# Fitting a nanobody to the side of a helical bundle

How do you grip a surface that is greasy at one end and polar at the other? That was the problem posed by our target, a bacterial four helix bundle protein. Its helices offered a tryptophan and several aliphatic side chains, followed by serines, histidines and a glutamate. A binder had to cover the first region and replace the water around the second.

The target's sequence was: MEYQDIDERTFKFSVRVIKMVLCLPNNVASWKIGGQVISSSTSINSNIVHARAGISKKDFVNHMRIALKEGKETKRWLEMIVAANLMNFKRLELLIKESNEIICILVTIIKKSIKSKY

We began with this 122-residue nanobody: QVQLQESGGGLVQAGGSLRLSCAASGTIFSIFPMGWYRQAPGKERELVAGIILEGFTKYADSVKGRFTISRDNAKNTVYLQMNSLKPEDTAVYYCAVFVRLSETSSTAELYWGQGTQVTVSS

Predicted starting complex, target first:
Amino acid sequence: MEYQDIDERTFKFSVRVIKMVLCLPNNVASWKIGGQVISSSTSINSNIVHARAGISKKDFVNHMRIALKEGKETKRWLEMIVAANLMNFKRLELLIKESNEIICILVTIIKKSIKSKY
Amino acid sequence: QVQLQESGGGLVQAGGSLRLSCAASGTIFSIFPMGWYRQAPGKERELVAGIILEGFTKYADSVKGRFTISRDNAKNTVYLQMNSLKPEDTAVYYCAVFVRLSETSSTAELYWGQGTQVTVSS
Repeated sequence: MEYQDIDERTFKFSVRVIKMVLCLPNNVASWKIGGQVISSSTSINSNIVHARAGISKKDFVNHMRIALKEGKETKRWLEMIVAANLMNFKRLELLIKESNEIICILVTIIKKSIKSKY
Repeated sequence: QVQLQESGGGLVQAGGSLRLSCAASGTIFSIFPMGWYRQAPGKERELVAGIILEGFTKYADSVKGRFTISRDNAKNTVYLQMNSLKPEDTAVYYCAVFVRLSETSSTAELYWGQGTQVTVSS
């Protein structure tokens, strides 16, 4: 998978998370959880951008590992929104699926980068 | 350390307007989402308006069409323009913002302002 594809995909994912948060109930708990998932989802794309800007394999892998961590955190917040009944699973199903796909892509990129002999 | 400064509250006649401001200072990478809550005596704090980014806003039904939330990223400031004010809008208004201290961190901290009184007379 090319880096440009994951850059665009994670950016679009973040926009979808933002739109979802606007649909949460008007209570403090929803807004607090919404703020966390916006922060984690936007950090996925930010770390990929920083990984691309890095000049060493070590810098690239380090930023991609952070992006992976943020992907897993984002999935956890999305699942917590469903578990807390702040939004039903049907409305979040595709977004959760996309978070899983992004996680899998990041794992693959990291594995290929580690196997590369410099 | 992040500090919030709210301003723009006061006494106004029904039908009048006020503009609330909430400025964030300190070491800040980004501020979003941002919101205004209000609390009338004896009632729970309720969301009035929220903004994540320009074009991504939400409003309580009771204020739609009368209130506008906006932000100035260069000043780290969020505004609430309140038009056609009614006595029912009388409350303490609180700014609530999520602050990120690093571009690469998911950690966001929720900060509340001290509140500014808005009183709308008949």

Every structure and binding outcome here came from prediction, not from measurement. Residues are numbered sequentially along each chain, without an antibody scheme. A script chose the mutations, and each design was compared with the best so far, which I'll call the reference.

## 1. Position 100

R to D at position 100 probably impaired binding severely. In the reference, this CDR3 arginine hydrogen-bonded to the target's S43; with aspartate, the nanobody found no reliable placement. A short acid presumably could not replace a long, positive hydrogen-bond donor, especially near the target's E70.

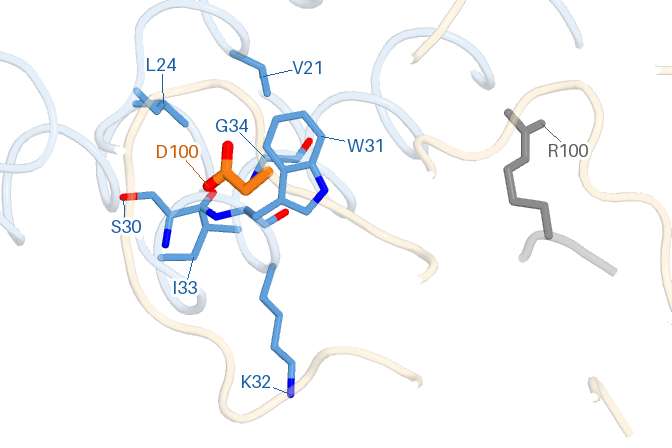
R to D at position 100, overlaid on the earlier pose near target W31 and K32, with the old side chain gray, the new one orange and target residues blue. The close-ups each come from a single predicted structure, whose polar contacts are dashed; a bond that most other predictions lack is treated as absent in the text.

## 2. Positions 33 and 98

When P to A at position 33 and F to D at position 98 were introduced, the predicted complex was far weaker. P33 in CDR1 and F98 in CDR3 had both rested against the target's W31 and G35, with F98 also reaching K32. No dependable pose remained. Burying an acid in place of an aromatic ring seemed costly, but we could not separate the two mutations.

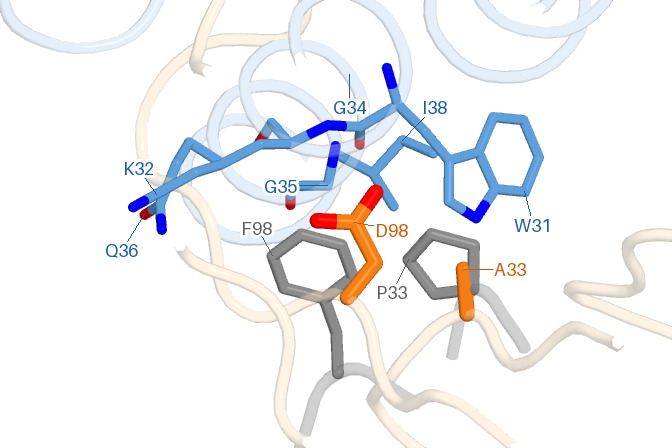
P to A at position 33 and F to D at position 98, overlaid on the earlier pose beside target W31, K32 and G35.

## 3. Position 100

R to K at position 100 was predicted to roughly preserve affinity. Lysine kept the hydrogen bond to the target's S43 and added a salt bridge to E70. Another long, positive side chain apparently served as well, but with no clear gain, arginine stayed.

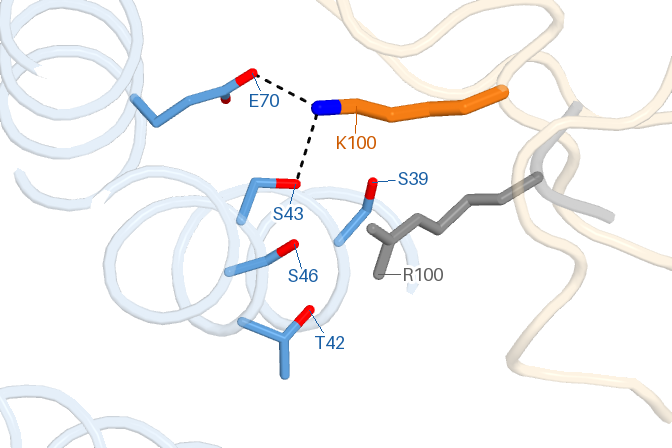
R to K at position 100, with target S43 and E70.

## 4. Positions 50 and 106

Introducing G to E at position 50 and S to D at position 106 sharply lowered predicted binding. G50 in CDR2 had grazed the target's W31, while S106 in CDR3 had lain against S40 and hydrogen-bonded to S39 and E70. The model could no longer settle on a complex. Crowding near W31 or repulsion from E70 could each have been responsible.

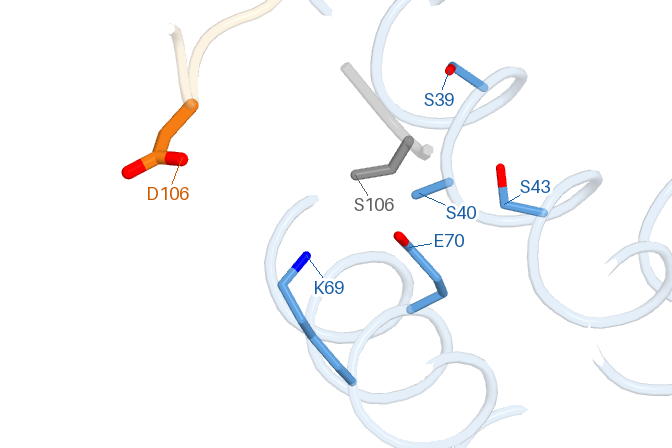
S to D at position 106, overlaid on the earlier pose near target S39, S40 and E70.

## 5. Position 108

A to S at position 108 yielded a binder predicted to be tighter. This CDR3 residue kept its backbone hydrogen bond to the target's Q36 and gained a hydrogen bond to S39. A small hydroxyl plausibly suited this polar surface while adding little bulk. This design became the reference.

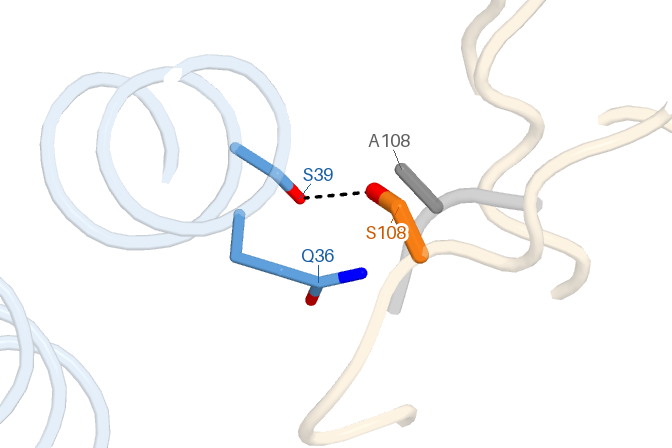
A to S at position 108, with target Q36 and S39.

## 6. Position 110

Next came L to S at position 110, and this design was expected to bind much more weakly than the reference. The CDR3 leucine had packed against the target's K32, which serine only brushed, and the binder's F32 lost contact with target T42. Serine probably offered the lysine too little, having neither a nonpolar surface nor an opposite charge.

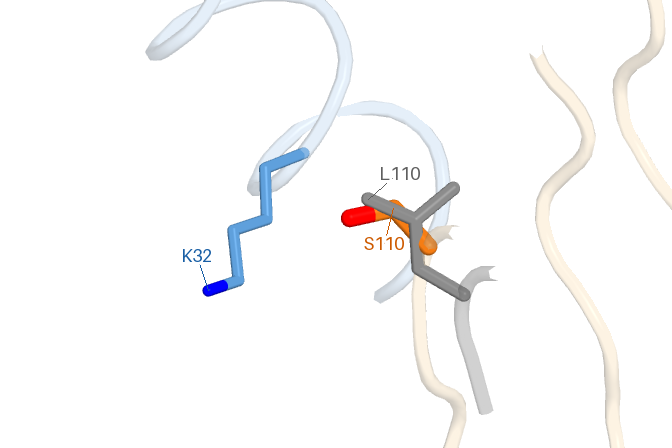
L to S at position 110, with target K32.

## 7. Position 103

E to H at position 103 probably impaired binding. In this reference the CDR3 glutamate lay against the target's H50, and the new histidine did the same. The contacts did not explain the loss, and glutamate stayed.

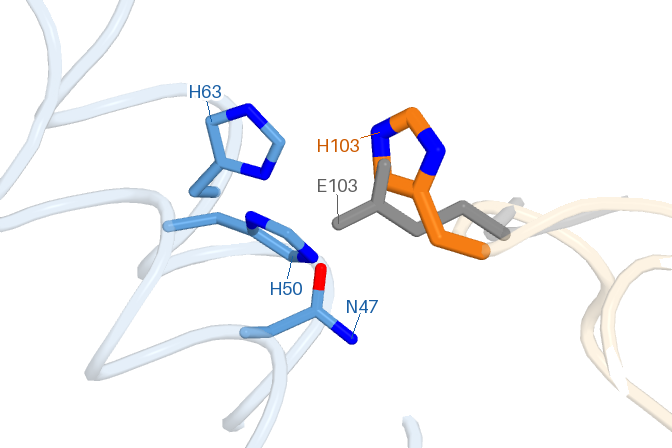
E to H at position 103, with target N47, H50 and H63.

## 8. Positions 105 and 106

With S to G at position 105 and S to D at position 106, the modelled complex was far weaker. Both CDR3 serines had lightly touched the target's E70 in this reference, and S106 also K69. The mutant had no convincing pose. Aspartate at 106 again came under suspicion, but it was never tested alone, and glycine could have loosened the loop.

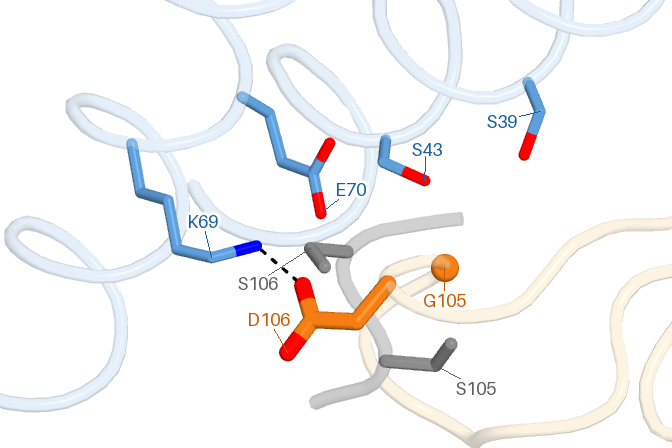
S to G at position 105 and S to D at position 106, with target K69 and E70.

## 9. Position 52

I to V at position 52 was predicted to enhance affinity. The CDR2 isoleucine had packed against the target's I18, L22 and I38; valine kept I18 and I38 but gave up L22. Why would less contact help? Perhaps the smaller side chain fitted this hydrophobic patch more comfortably, though the contacts did not establish that. This design became the reference.

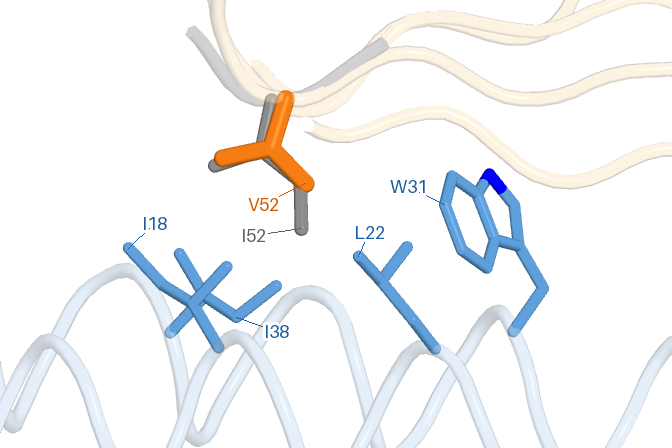
I to V at position 52, with target I18, L22 and I38.

## 10. Positions 59 and 100

Introducing Y to V at position 59 and R to Y at position 100 greatly lowered predicted binding. Y59 in CDR2 had only skimmed the target's N26, whereas R100 had by now paired with E70 as well as S43. No trustworthy pose emerged. Losing the positive charge was a plausible cause, but valine may have contributed.

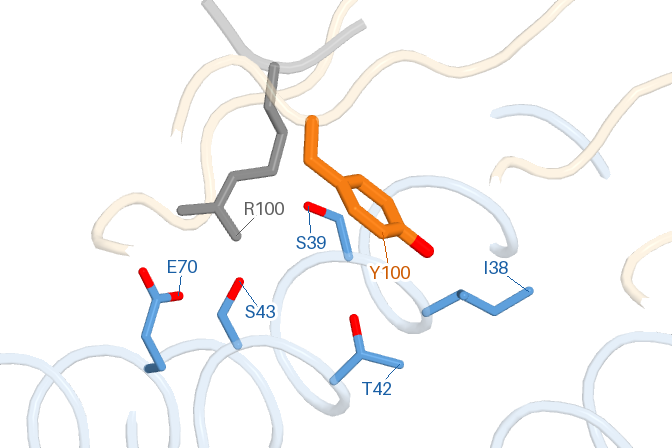
R to Y at position 100, with target T42, S43 and E70.

## 11. Position 100

R to E at position 100 yielded a far looser binder in the prediction. Arginine had engaged the target's S43 and E70; glutamate left the nanobody without a credible placement. Since the longer acid fared as poorly as aspartate, while lysine was tolerated, charge seemed to be the issue.

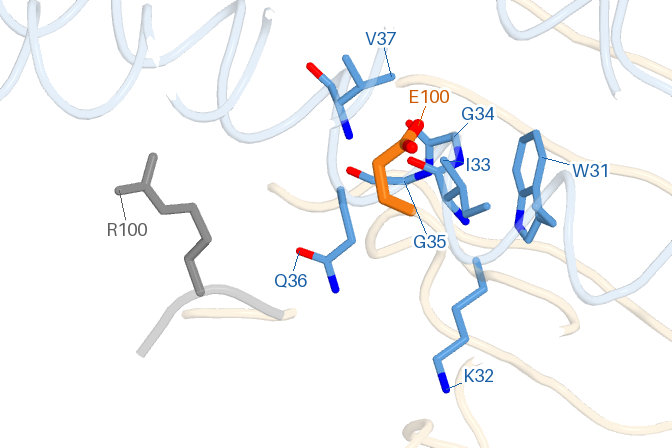
R to E at position 100, overlaid on the earlier pose near target W31, K32 and Q36.

## 12. Position 59

We then evaluated Y to L at position 59, which was expected to bind more weakly than the reference. Tyrosine's light touch on the target's N26 disappeared. Farther away, the binder's P33 lost target I38, and its E103 lost target H50. The tyrosine may have helped indirectly, by supporting the binder's shape.

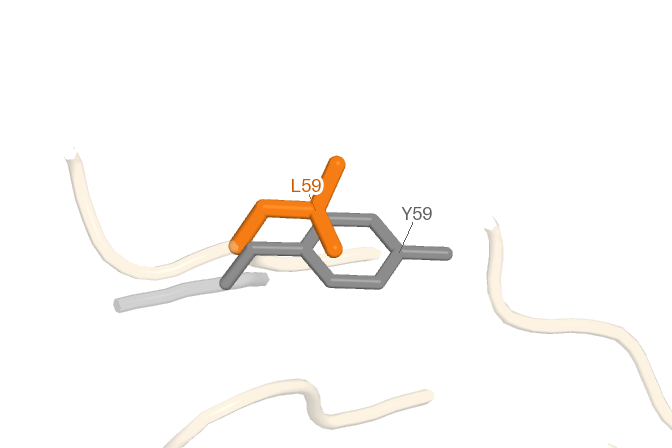
Y to L at position 59, with no target residue close enough to be drawn.

## 13. Position 110

L to D at position 110 probably impaired binding severely. Aspartate still lay against the target's K32, as leucine had, and even formed a salt bridge with it. However, framework L47 lost its backbone hydrogen bond to target N26, and the binder's E103 came away from H50. The local gain apparently did not pay for a poorer fit elsewhere, and leucine stayed.

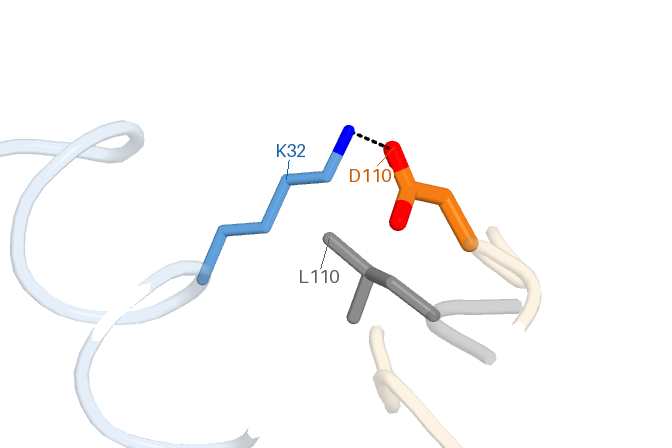
L to D at position 110, with target K32.

## 14. Positions 35 and 53

When G to E at position 35 and L to I at position 53 were introduced, the predicted complex was much weaker. The binder's G35, in CDR1, had just reached the target's W31, and L53, in CDR2, had grazed I18. The mutant could not be placed with confidence. A glutamate crowded against tryptophan seemed the likelier cause, though neither mutation was isolated.

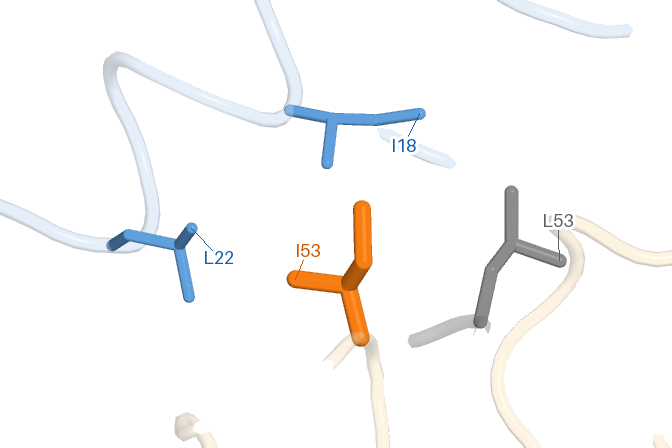
L to I at position 53, with target I18 and L22.

## 15. Position 50

G to R at position 50 was predicted to lower affinity greatly. Glycine had sat at the edge of the target's W31, and arginine left no stable pose. Together with the earlier design carrying glutamate here, this suggested too little room for a long side chain of either charge.

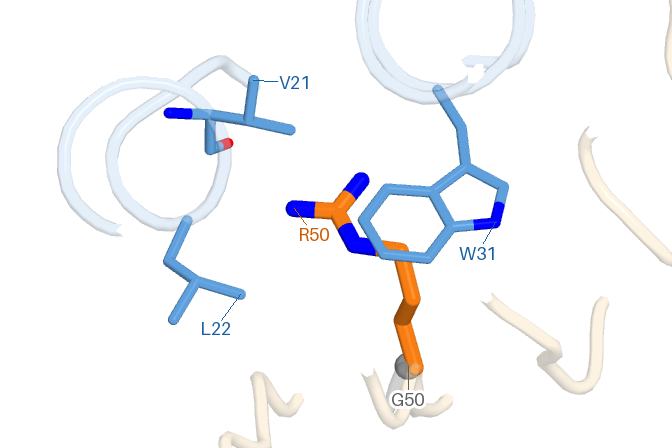
G to R at position 50, overlaid on the earlier pose near target V21, L22 and W31.

## 16. Positions 33 and 110

Introducing P to M at position 33 and L to D at position 110 raised predicted binding. Methionine kept proline's packing on the target's W31 and G35 but not I38, while D110 traded leucine's packing on K32 for a salt bridge. The binder's F32 shifted from target T42 to G35 and S39, and L53 settled against I18. Meanwhile, L47 lost target W31, and R100 lost its salt bridge to E70.

Remember that D110 alone had done badly on this same reference. Methionine therefore made the difference in that setting, perhaps by letting CDR1 reseat, although it was never tested without D110. Both mutations were carried forward.

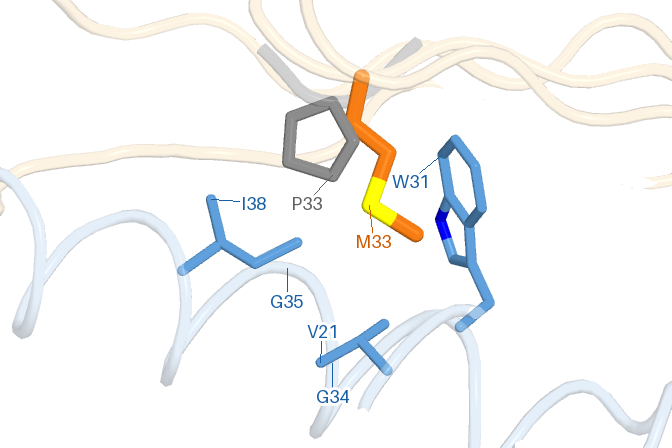
P to M at position 33, with target W31, G35 and I38.

## 17. Positions 55 and 105

G to D at position 55 with S to D at position 105 yielded a binder predicted to be tighter. Position 55, in CDR2, made no lasting target contact before or after. S105 had brushed the target's S43 and E70, and its replacement put a negative charge close to E70. The binder's F98 also lost contact with target Q36. None of this explained the gain, and neither mutation could claim it alone. Both were kept.

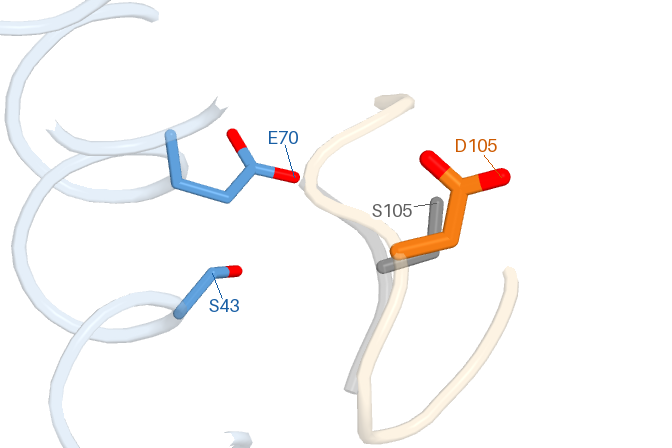
S to D at position 105, with target S43 and E70.

## What the predictions favored

Design 17 was the best overall, with a confidently modelled interface and predicted binding far better than at the start. It carried M33, V52, D55, D105, S108 and D110.

Its sequence was: QVQLQESGGGLVQAGGSLRLSCAASGTIFSIFMMGWYRQAPGKERELVAGIVLEDFTKYADSVKGRFTISRDNAKNTVYLQMNSLKPEDTAVYYCAVFVRLSETDSTSEDYWGQGTQVTVSS

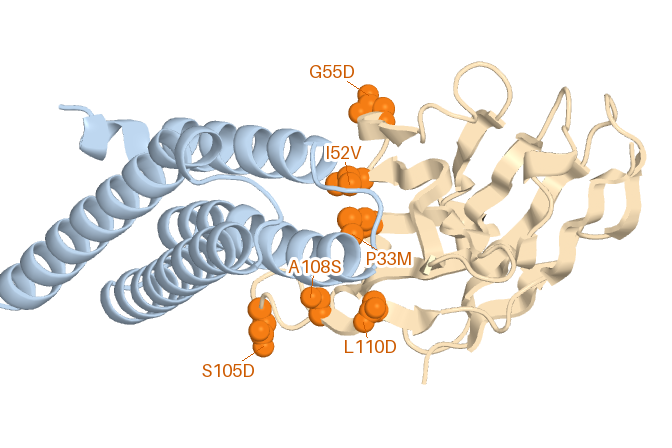
The final complex, with the target pale blue, the binder pale orange and the side chains that differ from the start as orange spheres.

So what did this target want? On its hydrophobic patch, the predictions favored nonpolar cover: binder M33, Y37 and F98 around target W31, and binder F32, V52, L53 and F56 across target I18, L22 and I38. The binder's L47 and K58 hydrogen-bonded to the target loop around N26. Several of these positions were never varied, so their support was structural only.

On the polar stretch, the predictions favored a long, positive donor at binder position 100 facing target S43, glutamate at 103 facing H50, and serine at 106 beside S39 and E70. Serine helped at 108, although its hydrogen bond to target S39 was not evident in the final model. Facing target K32, position 110 did well with leucine, or with aspartate when M33 accompanied it.

The predictions argued against acids at 100, a long side chain at 50, serine at 110, histidine at 103 and leucine in place of Y59. Acids at 35, 98 and 106 were suspect, but appeared only in double mutants. Above all, the predictions favored the fit of the whole interface over any single attractive contact.